User: The target is a SnoaL-like domain protein from Erythrobacteraceae: MSIDQFAKDFTAAVREDRADDYTAMWADDIVSCEPGEGPMSRCEGREQLQQKHDWWNANAEVHSFECAGPYVVGDQFAVNYSMDVTMDGERNEFHETAIYTVRDGKIAEERFFYPTGE

The starting minibinder is: ISASAKIISVVVIDPKTGISLTQPGPDVPDDVDPDAAVPVLYIEGGRLGAETVTRAEFEEIKARIEAQ

Computed backbone of the complex, before any changes:
């Protein structure tokens, strides 16, 4: 499968909230990084990354979710995520950019970019 | 972000709250605070990059790219 098709399949699975499909595309040793110093700022392996997703699912009410991309360059692809979310009783619009690195037909790394106020 | 970069998209973010003020697009609105946070997705040296800059820095970057 080409990285172009892989990126399209991954982005579609995320857009449609098909968790079984997009988590199957994670490498066993996937690394997931977010800005800041929180306990979830770096997840190593499927278990830690699943725990971050479980937290999000339990705490965020998503009203709309849009993906722009994928944008493929070499062994990487990027997606811009825009979402309308209620968290802690406040409804706001958020944006983050993700850059994914593909190795051996799986996502080896995901790195998110958004301002933190730091 | 160097003058050799190609800008893919930008977003404007309220730096105090982290709330997006725009959707991803090629440009920023005229009335954006020069200190507003602007996440930039770009290609440089055959690789993807992302960096948050101020609105003022984004205009400087854009000017350098256009002068190439």
């Amino acid at each position: 499968m080409s990285i172009d098709q892989f990126a399209k399949d991954f982005t579609a699975a995320v857009r449609e909230d098909r968790a079984d499909d997009y988590t199957a595309m994670w490498a066993d040793d996937i690394v997931s990084c977010e800005p800041g110093e929180g306990p979830m700022s770096r997840c190593e392996g499927r278990e830690q990354l699943q725990q971050k997703h479980d937290w999000w699912n339990a705490n965020a009410e998503v009203h709309s979710f849009e993906c722009a991309g994928p944008y493929v360059v070499g062994d990487q692809f990027a997606v811009n995520y825009s979402m309308d979310v209620t968290m802690d009783g406040e409804r706001n619009e958020f944006h983050e950019t993700a850059i994914y690195t593909v190795r051996d037909g799986k996502i080896a790394e995901e790195r998110f970019f958004y301002p933190t106020g730091e | 972000i160097s003058a050799s970069a190609k800008i893919i998209s930008v977003v404007v973010i309220d730096p105090k709250t982290g709330i997006s003020l725009t959707q991803p697009g090629p440009d920023v609105p005229d009335d954006v605070d020069p200190d507003a946070a602007v996440p930039v997705l770009y290609i440089e040296g055959g690789r993807l990059g992302a960096e948050t800059v101020t609105r003022a820095e984004f205009e400087e970057i854009k000017a350098r790219i256009e002068a190439q």

Model: All structures and binding effects here are computed, not measured, and may be mistaken.

User: Binder Arg47 grazes target Val73 and Gln76. How would serine in its place change the interaction?

Model: It likely wouldn't, so the starting design remains the reference for comparison. Ser47 still brushes target Gln76, and the arginine seems to add little.

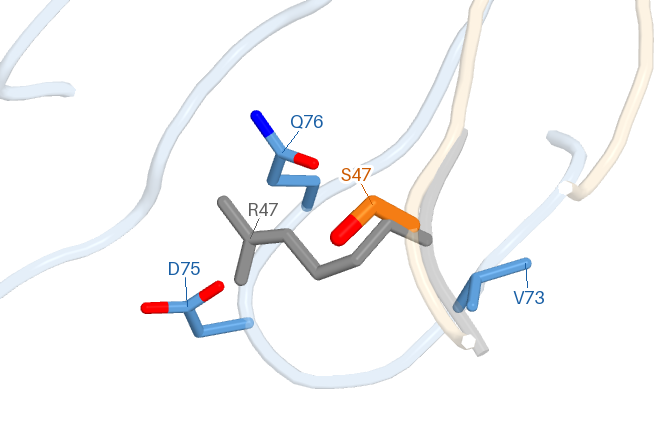
Serine in place of Arg47 near target Val73, Asp75 and Gln76, with the old side chain gray, the new orange and the target's residues blue. Throughout, dashed lines are the polar contacts of just the one model drawn; only those that persist from model to model count as bonds in the text.

User: Binder Leu41 rests against target Tyr71, Ala78 and Thr97. Would a variant with tyrosine there bind less well?

Model: Yes, far less well, by prediction. No reliable pose emerges; the ring may be too bulky for this spot.

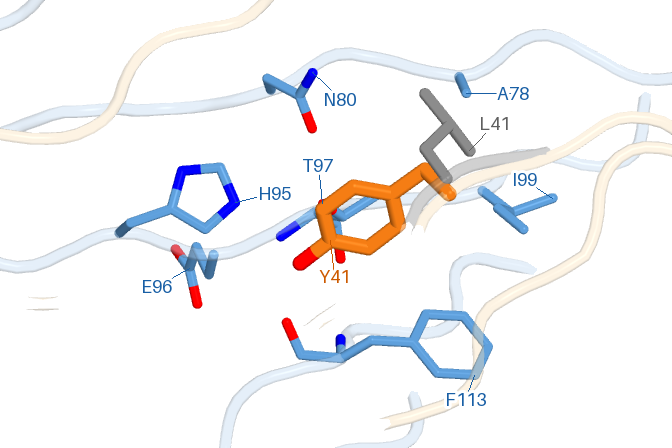
Tyrosine in place of Leu41, overlaid on the reference pose, near target Ala78, Thr97 and Ile99.

User: With serine in place of that same Leu41, does the binder hold on as well?

Model: No, it is predicted to hold on less well. Its placement is uncertain, but a small polar group probably cannot replace leucine's hydrophobic packing.

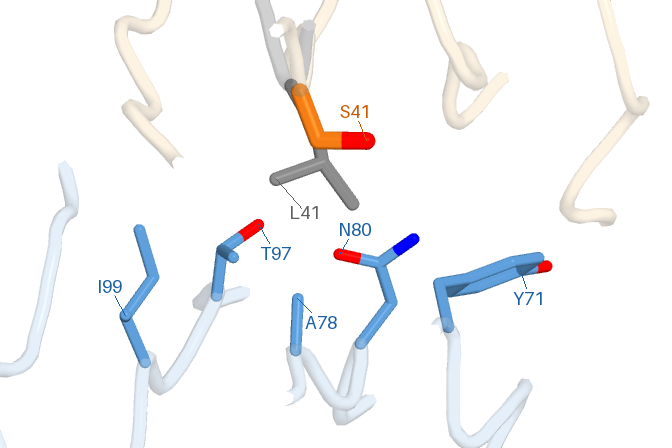
Serine in place of Leu41, near target Tyr71, Ala78 and Thr97.

User: Does phenylalanine in place of Leu41, with lysine in place of the peripheral Arg47, enhance affinity?

Model: No, predicted affinity is greatly diminished, with no dependable pose. The mutations aren't separated, though a poorly fitting ring would echo the tyrosine result.

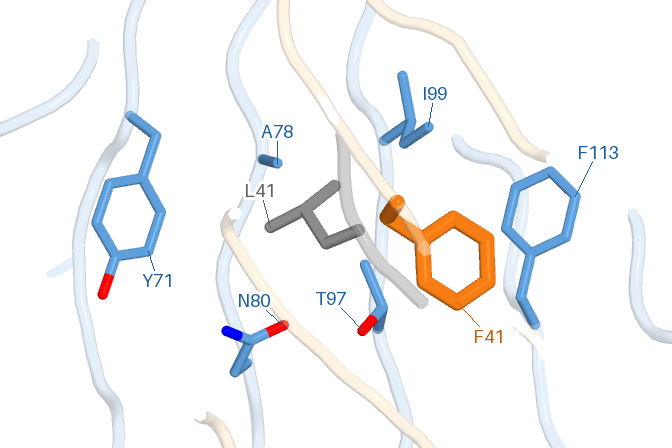
Phenylalanine in place of Leu41, near target Tyr71, Ala78 and Ile99.

User: Binder Gly49 skims target Ile99. Does valine there, with glutamine in place of Leu41, give tighter binding?

Model: No, modelled binding is much looser, and the pose is unresolved. Burying a polar amide, crowding position 49, or both could be responsible.

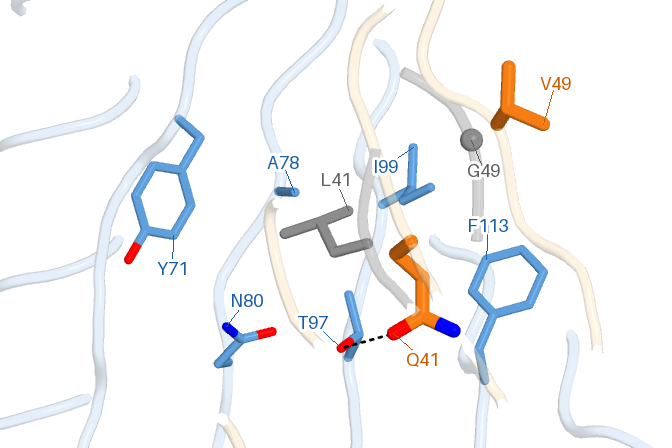
Glutamine in place of Leu41 and valine in place of Gly49, near target Tyr71, Ile99 and Phe113.

User: Binder Pro39 lies against target Pro115. Does isoleucine in its place raise, lower or preserve binding?

Model: It raises predicted binding greatly, and this variant becomes the reference. Ile39 keeps target Pro115 and adds Glu96, Phe113 and Tyr114, while binder Leu41 now reaches target Ile99. Isoleucine probably fills this largely hydrophobic patch better, and it suits a strand better than proline does.

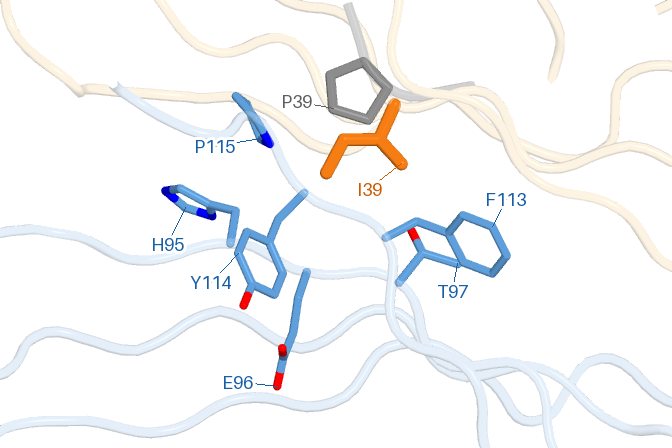
Isoleucine in place of Pro39, near target Glu96, Phe113, Tyr114 and Pro115.

User: Binder Ser9 hydrogen-bonds to target Asn80. How would tyrosine there change the interaction?

Model: It is expected to weaken it. Tyr9 meets target Tyr71 and Asn80 but hydrogen-bonds to Thr97 instead. Binder Ile8, Val11 and Ile39 lose some packing, suggesting that the ring displaces its neighbours.

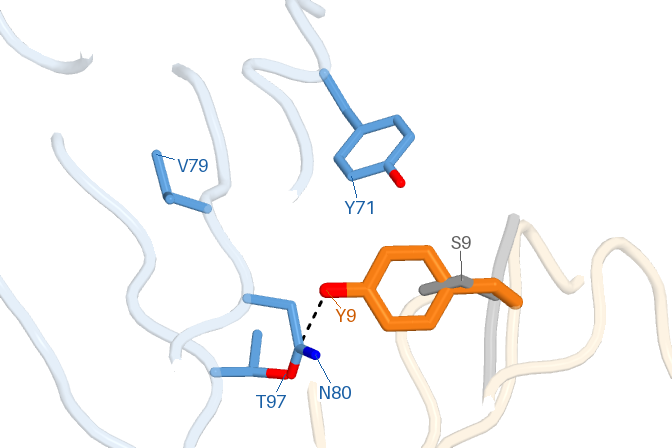
Tyrosine in place of Ser9, near target Tyr71, Asn80 and Thr97.

User: Binder Ala50 sits on target Phe113, which binder Glu51 hardly reaches. Would leucine in place of Ala50, with phenylalanine in place of Glu51, bind less well?

Model: Yes, computed binding is far weaker. With no trustworthy pose, crowding around target Phe113 is only a guess, and neither mutation can be singled out.

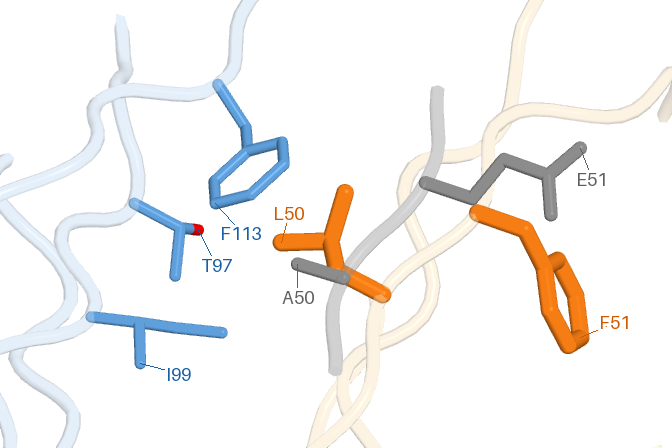
Leucine in place of Ala50 and phenylalanine in place of Glu51, near target Thr97, Ile99 and Phe113.

User: Binder Leu48 nestles among target Val73, Gln76, Phe77, Ala78 and Ile99, and binder Thr52 touches target Tyr114 and Pro115. With tryptophan in place of Leu48 and isoleucine in place of Thr52, does the binder hold on as well?

Model: No, its predicted hold is much poorer. Both positions keep their partners, with Trp48 adding target Tyr71 and Ile52 adding target Phe113, but binder Ile8, Val11 and Ile39 lose contacts. The added bulk may unseat the rest of the interface.

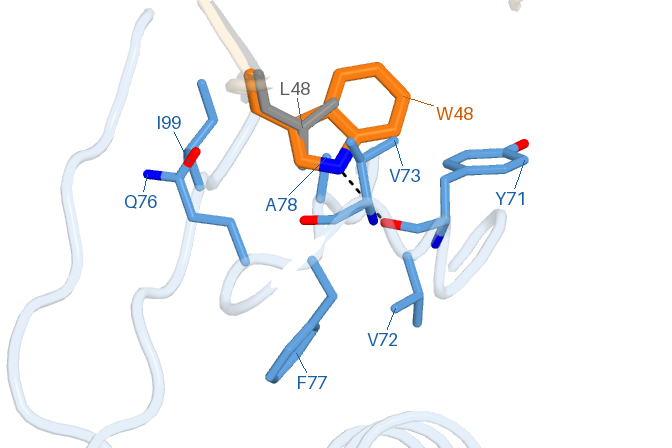
Tryptophan in place of Leu48, near target Tyr71, Val73, Phe77 and Ile99.

User: Binder Arg55, in the helix, makes no lasting target contact. Does lysine there, with valine in place of Thr52, enhance affinity?

Model: Yes, predicted affinity is enhanced, and both mutations join the reference. Val52 keeps target Tyr114 and Pro115, while Lys55 remains unengaged. Trading a hydroxyl for a methyl plausibly suits those rings, though this round doesn't isolate it.

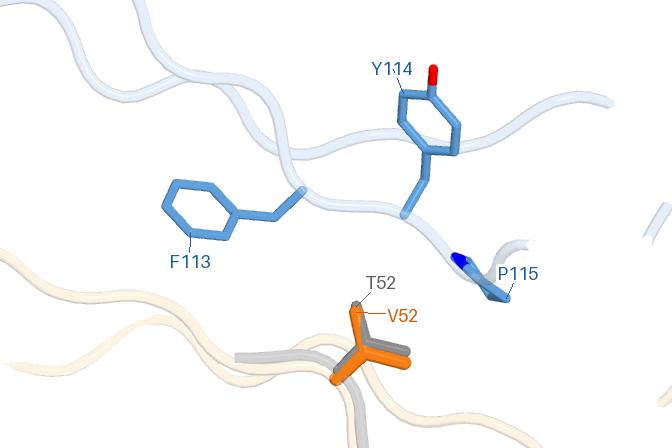
Valine in place of Thr52, near target Phe113, Tyr114 and Pro115.

User: Binder Ile13 contacts target His95 and Pro115. Does tyrosine there, with glutamine in place of Ser9, the partner of target Asn80, give tighter binding?

Model: No, it is modelled as less tight. Gln9 hydrogen-bonds to target Tyr71 and Asn80, and Tyr13 to the target's His95 backbone. However, binder Val11 leaves target Asn80, and binder Ser20 loses hydrogen bonds. The larger residues may shift nearby strands unfavorably.

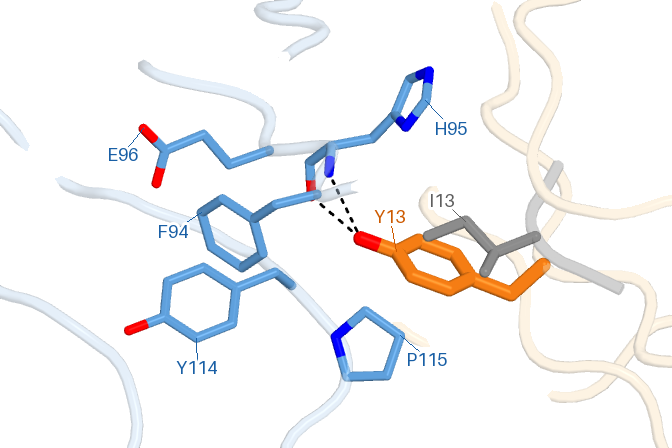
Tyrosine in place of Ile13, near target His95 and Pro115.

User: Binder Leu41 now touches target Tyr71, Ala78 and Ile99, sharing the latter two with binder Leu48. Does glutamate in place of Leu41, with phenylalanine in place of Leu48, raise, lower or preserve binding?

Model: It lowers predicted binding sharply, leaving no credible pose. Burying a charge is probably costly, and the ring may contribute.

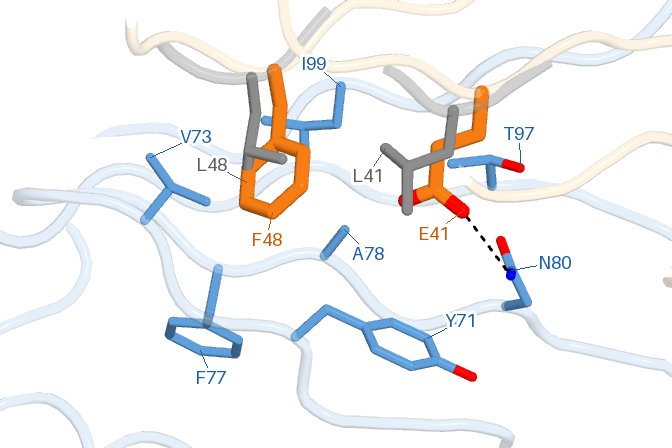
Glutamate in place of Leu41 and phenylalanine in place of Leu48, near target Tyr71, Val73, Ala78 and Ile99.

User: How would lysine in place of Leu41, alone, change the interaction?

Model: It is predicted to weaken it severely. Lys41 only skims target Tyr71, Ala78 and Asn80, and binder Ser9 and Val11 lose their hold on that asparagine. With aromatic, polar and charged replacements all faring worse, this site seems to need both leucine's shape and its hydrophobicity.

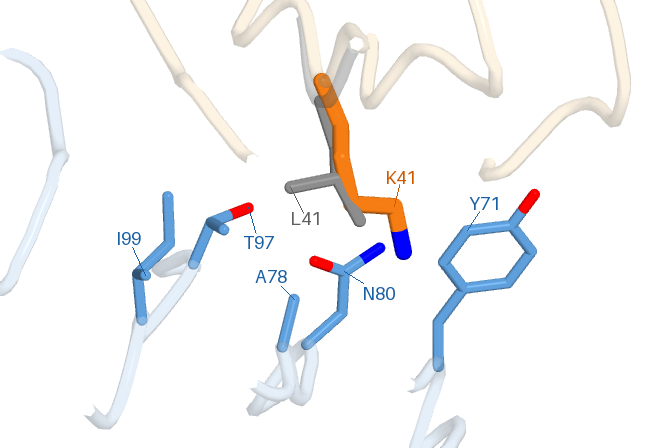
Lysine in place of Leu41, near target Tyr71, Ala78 and Asn80.

User: Binder Ser20 hydrogen-bonds to target Glu93 and His95, and leans on the latter. Would tyrosine there bind less well?

Model: No, it is expected to bind better, and this becomes the reference. Tyr20 gives up the hydrogen bonds but stays against target His95. Ring-to-ring packing may be worth more than polar bonds that compete with water, though the contacts alone don't establish that.

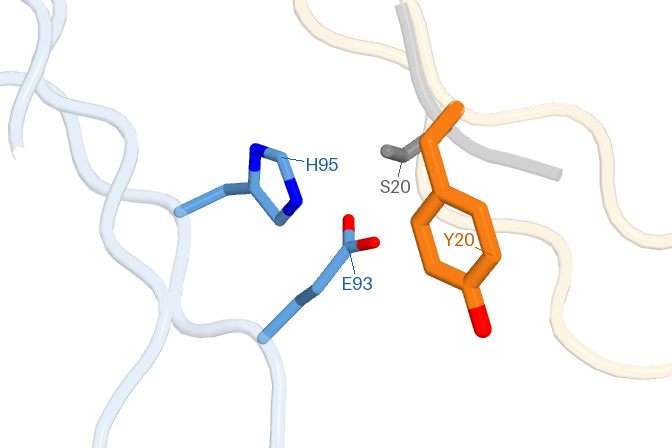
Tyrosine in place of Ser20, near target Glu93 and His95.

User: Binder Arg47 now forms a salt bridge with target Asp75. With glutamine there, does the binder hold on as well?

Model: Yes, about as well in the predictions, and the reference stands. Gln47 merely brushes target Val73 and Gln76, so the bridge appears dispensable.

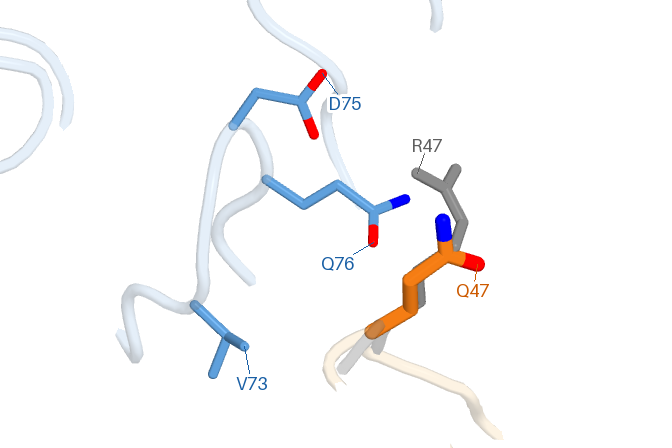
Glutamine in place of Arg47, near target Val73, Asp75 and Gln76.

User: Binder Ile43 rests on target Val73, which binder Gly46 grazes from a loop. Does alanine in place of Ile43, with asparagine in place of Gly46, enhance affinity?

Model: No, computed affinity is comparable, so neither is kept. Ala43 still meets target Val73, and Asn46 hydrogen-bonds to the target's Gly74 backbone. The effects may be small or may cancel.

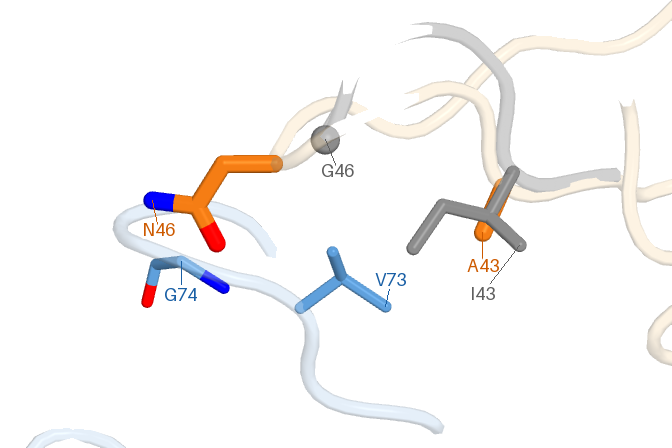
Alanine in place of Ile43 and asparagine in place of Gly46, near target Val73 and Gly74.

User: Which design comes out best, and what does this target want?

Model: The best carries Tyr20, Ile39, Val52 and Lys55, and is predicted to bind far better than the start: ISASAKIISVVVIDPKTGIYLTQPGPDVPDDVDPDAAVIVLYIEGGRLGAEVVTKAEFEEIKARIEAQ

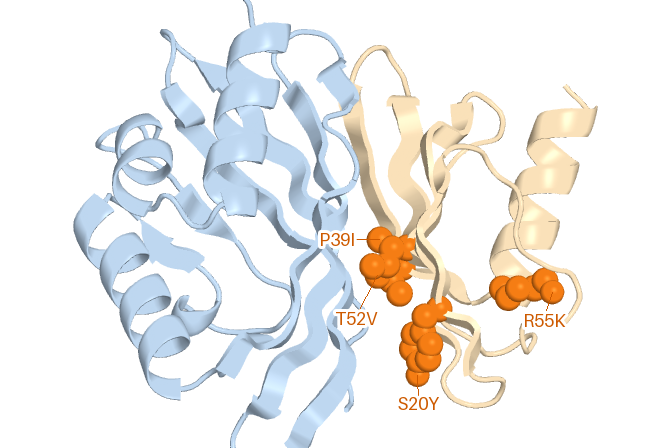
The final complex, with the target pale blue, the binder pale orange and side chains that differ from the start as orange spheres.

The predictions favor medium-sized aliphatic side chains on the binder's strands. Leu41 and Leu48 cover the target's sheet around Tyr71, Val73, Ala78 and Ile99. Ile39, the largest gain, covers target Phe113, Tyr114 and Pro115, probably helped by binder Val52. They also favor a small hydrogen-bonding Ser9 facing target Asn80, and an aromatic Tyr20 joining binder Val11 and Ile13 at target His95.

Binder positions 43, 46 and 47 tolerate the mutations tried. Avoid proline at 39, tyrosine at 9, and aromatic, polar or charged residues at 41. Extra bulk at 13 and 48 through 51 also looks unfavorable, though that evidence comes only from paired mutations.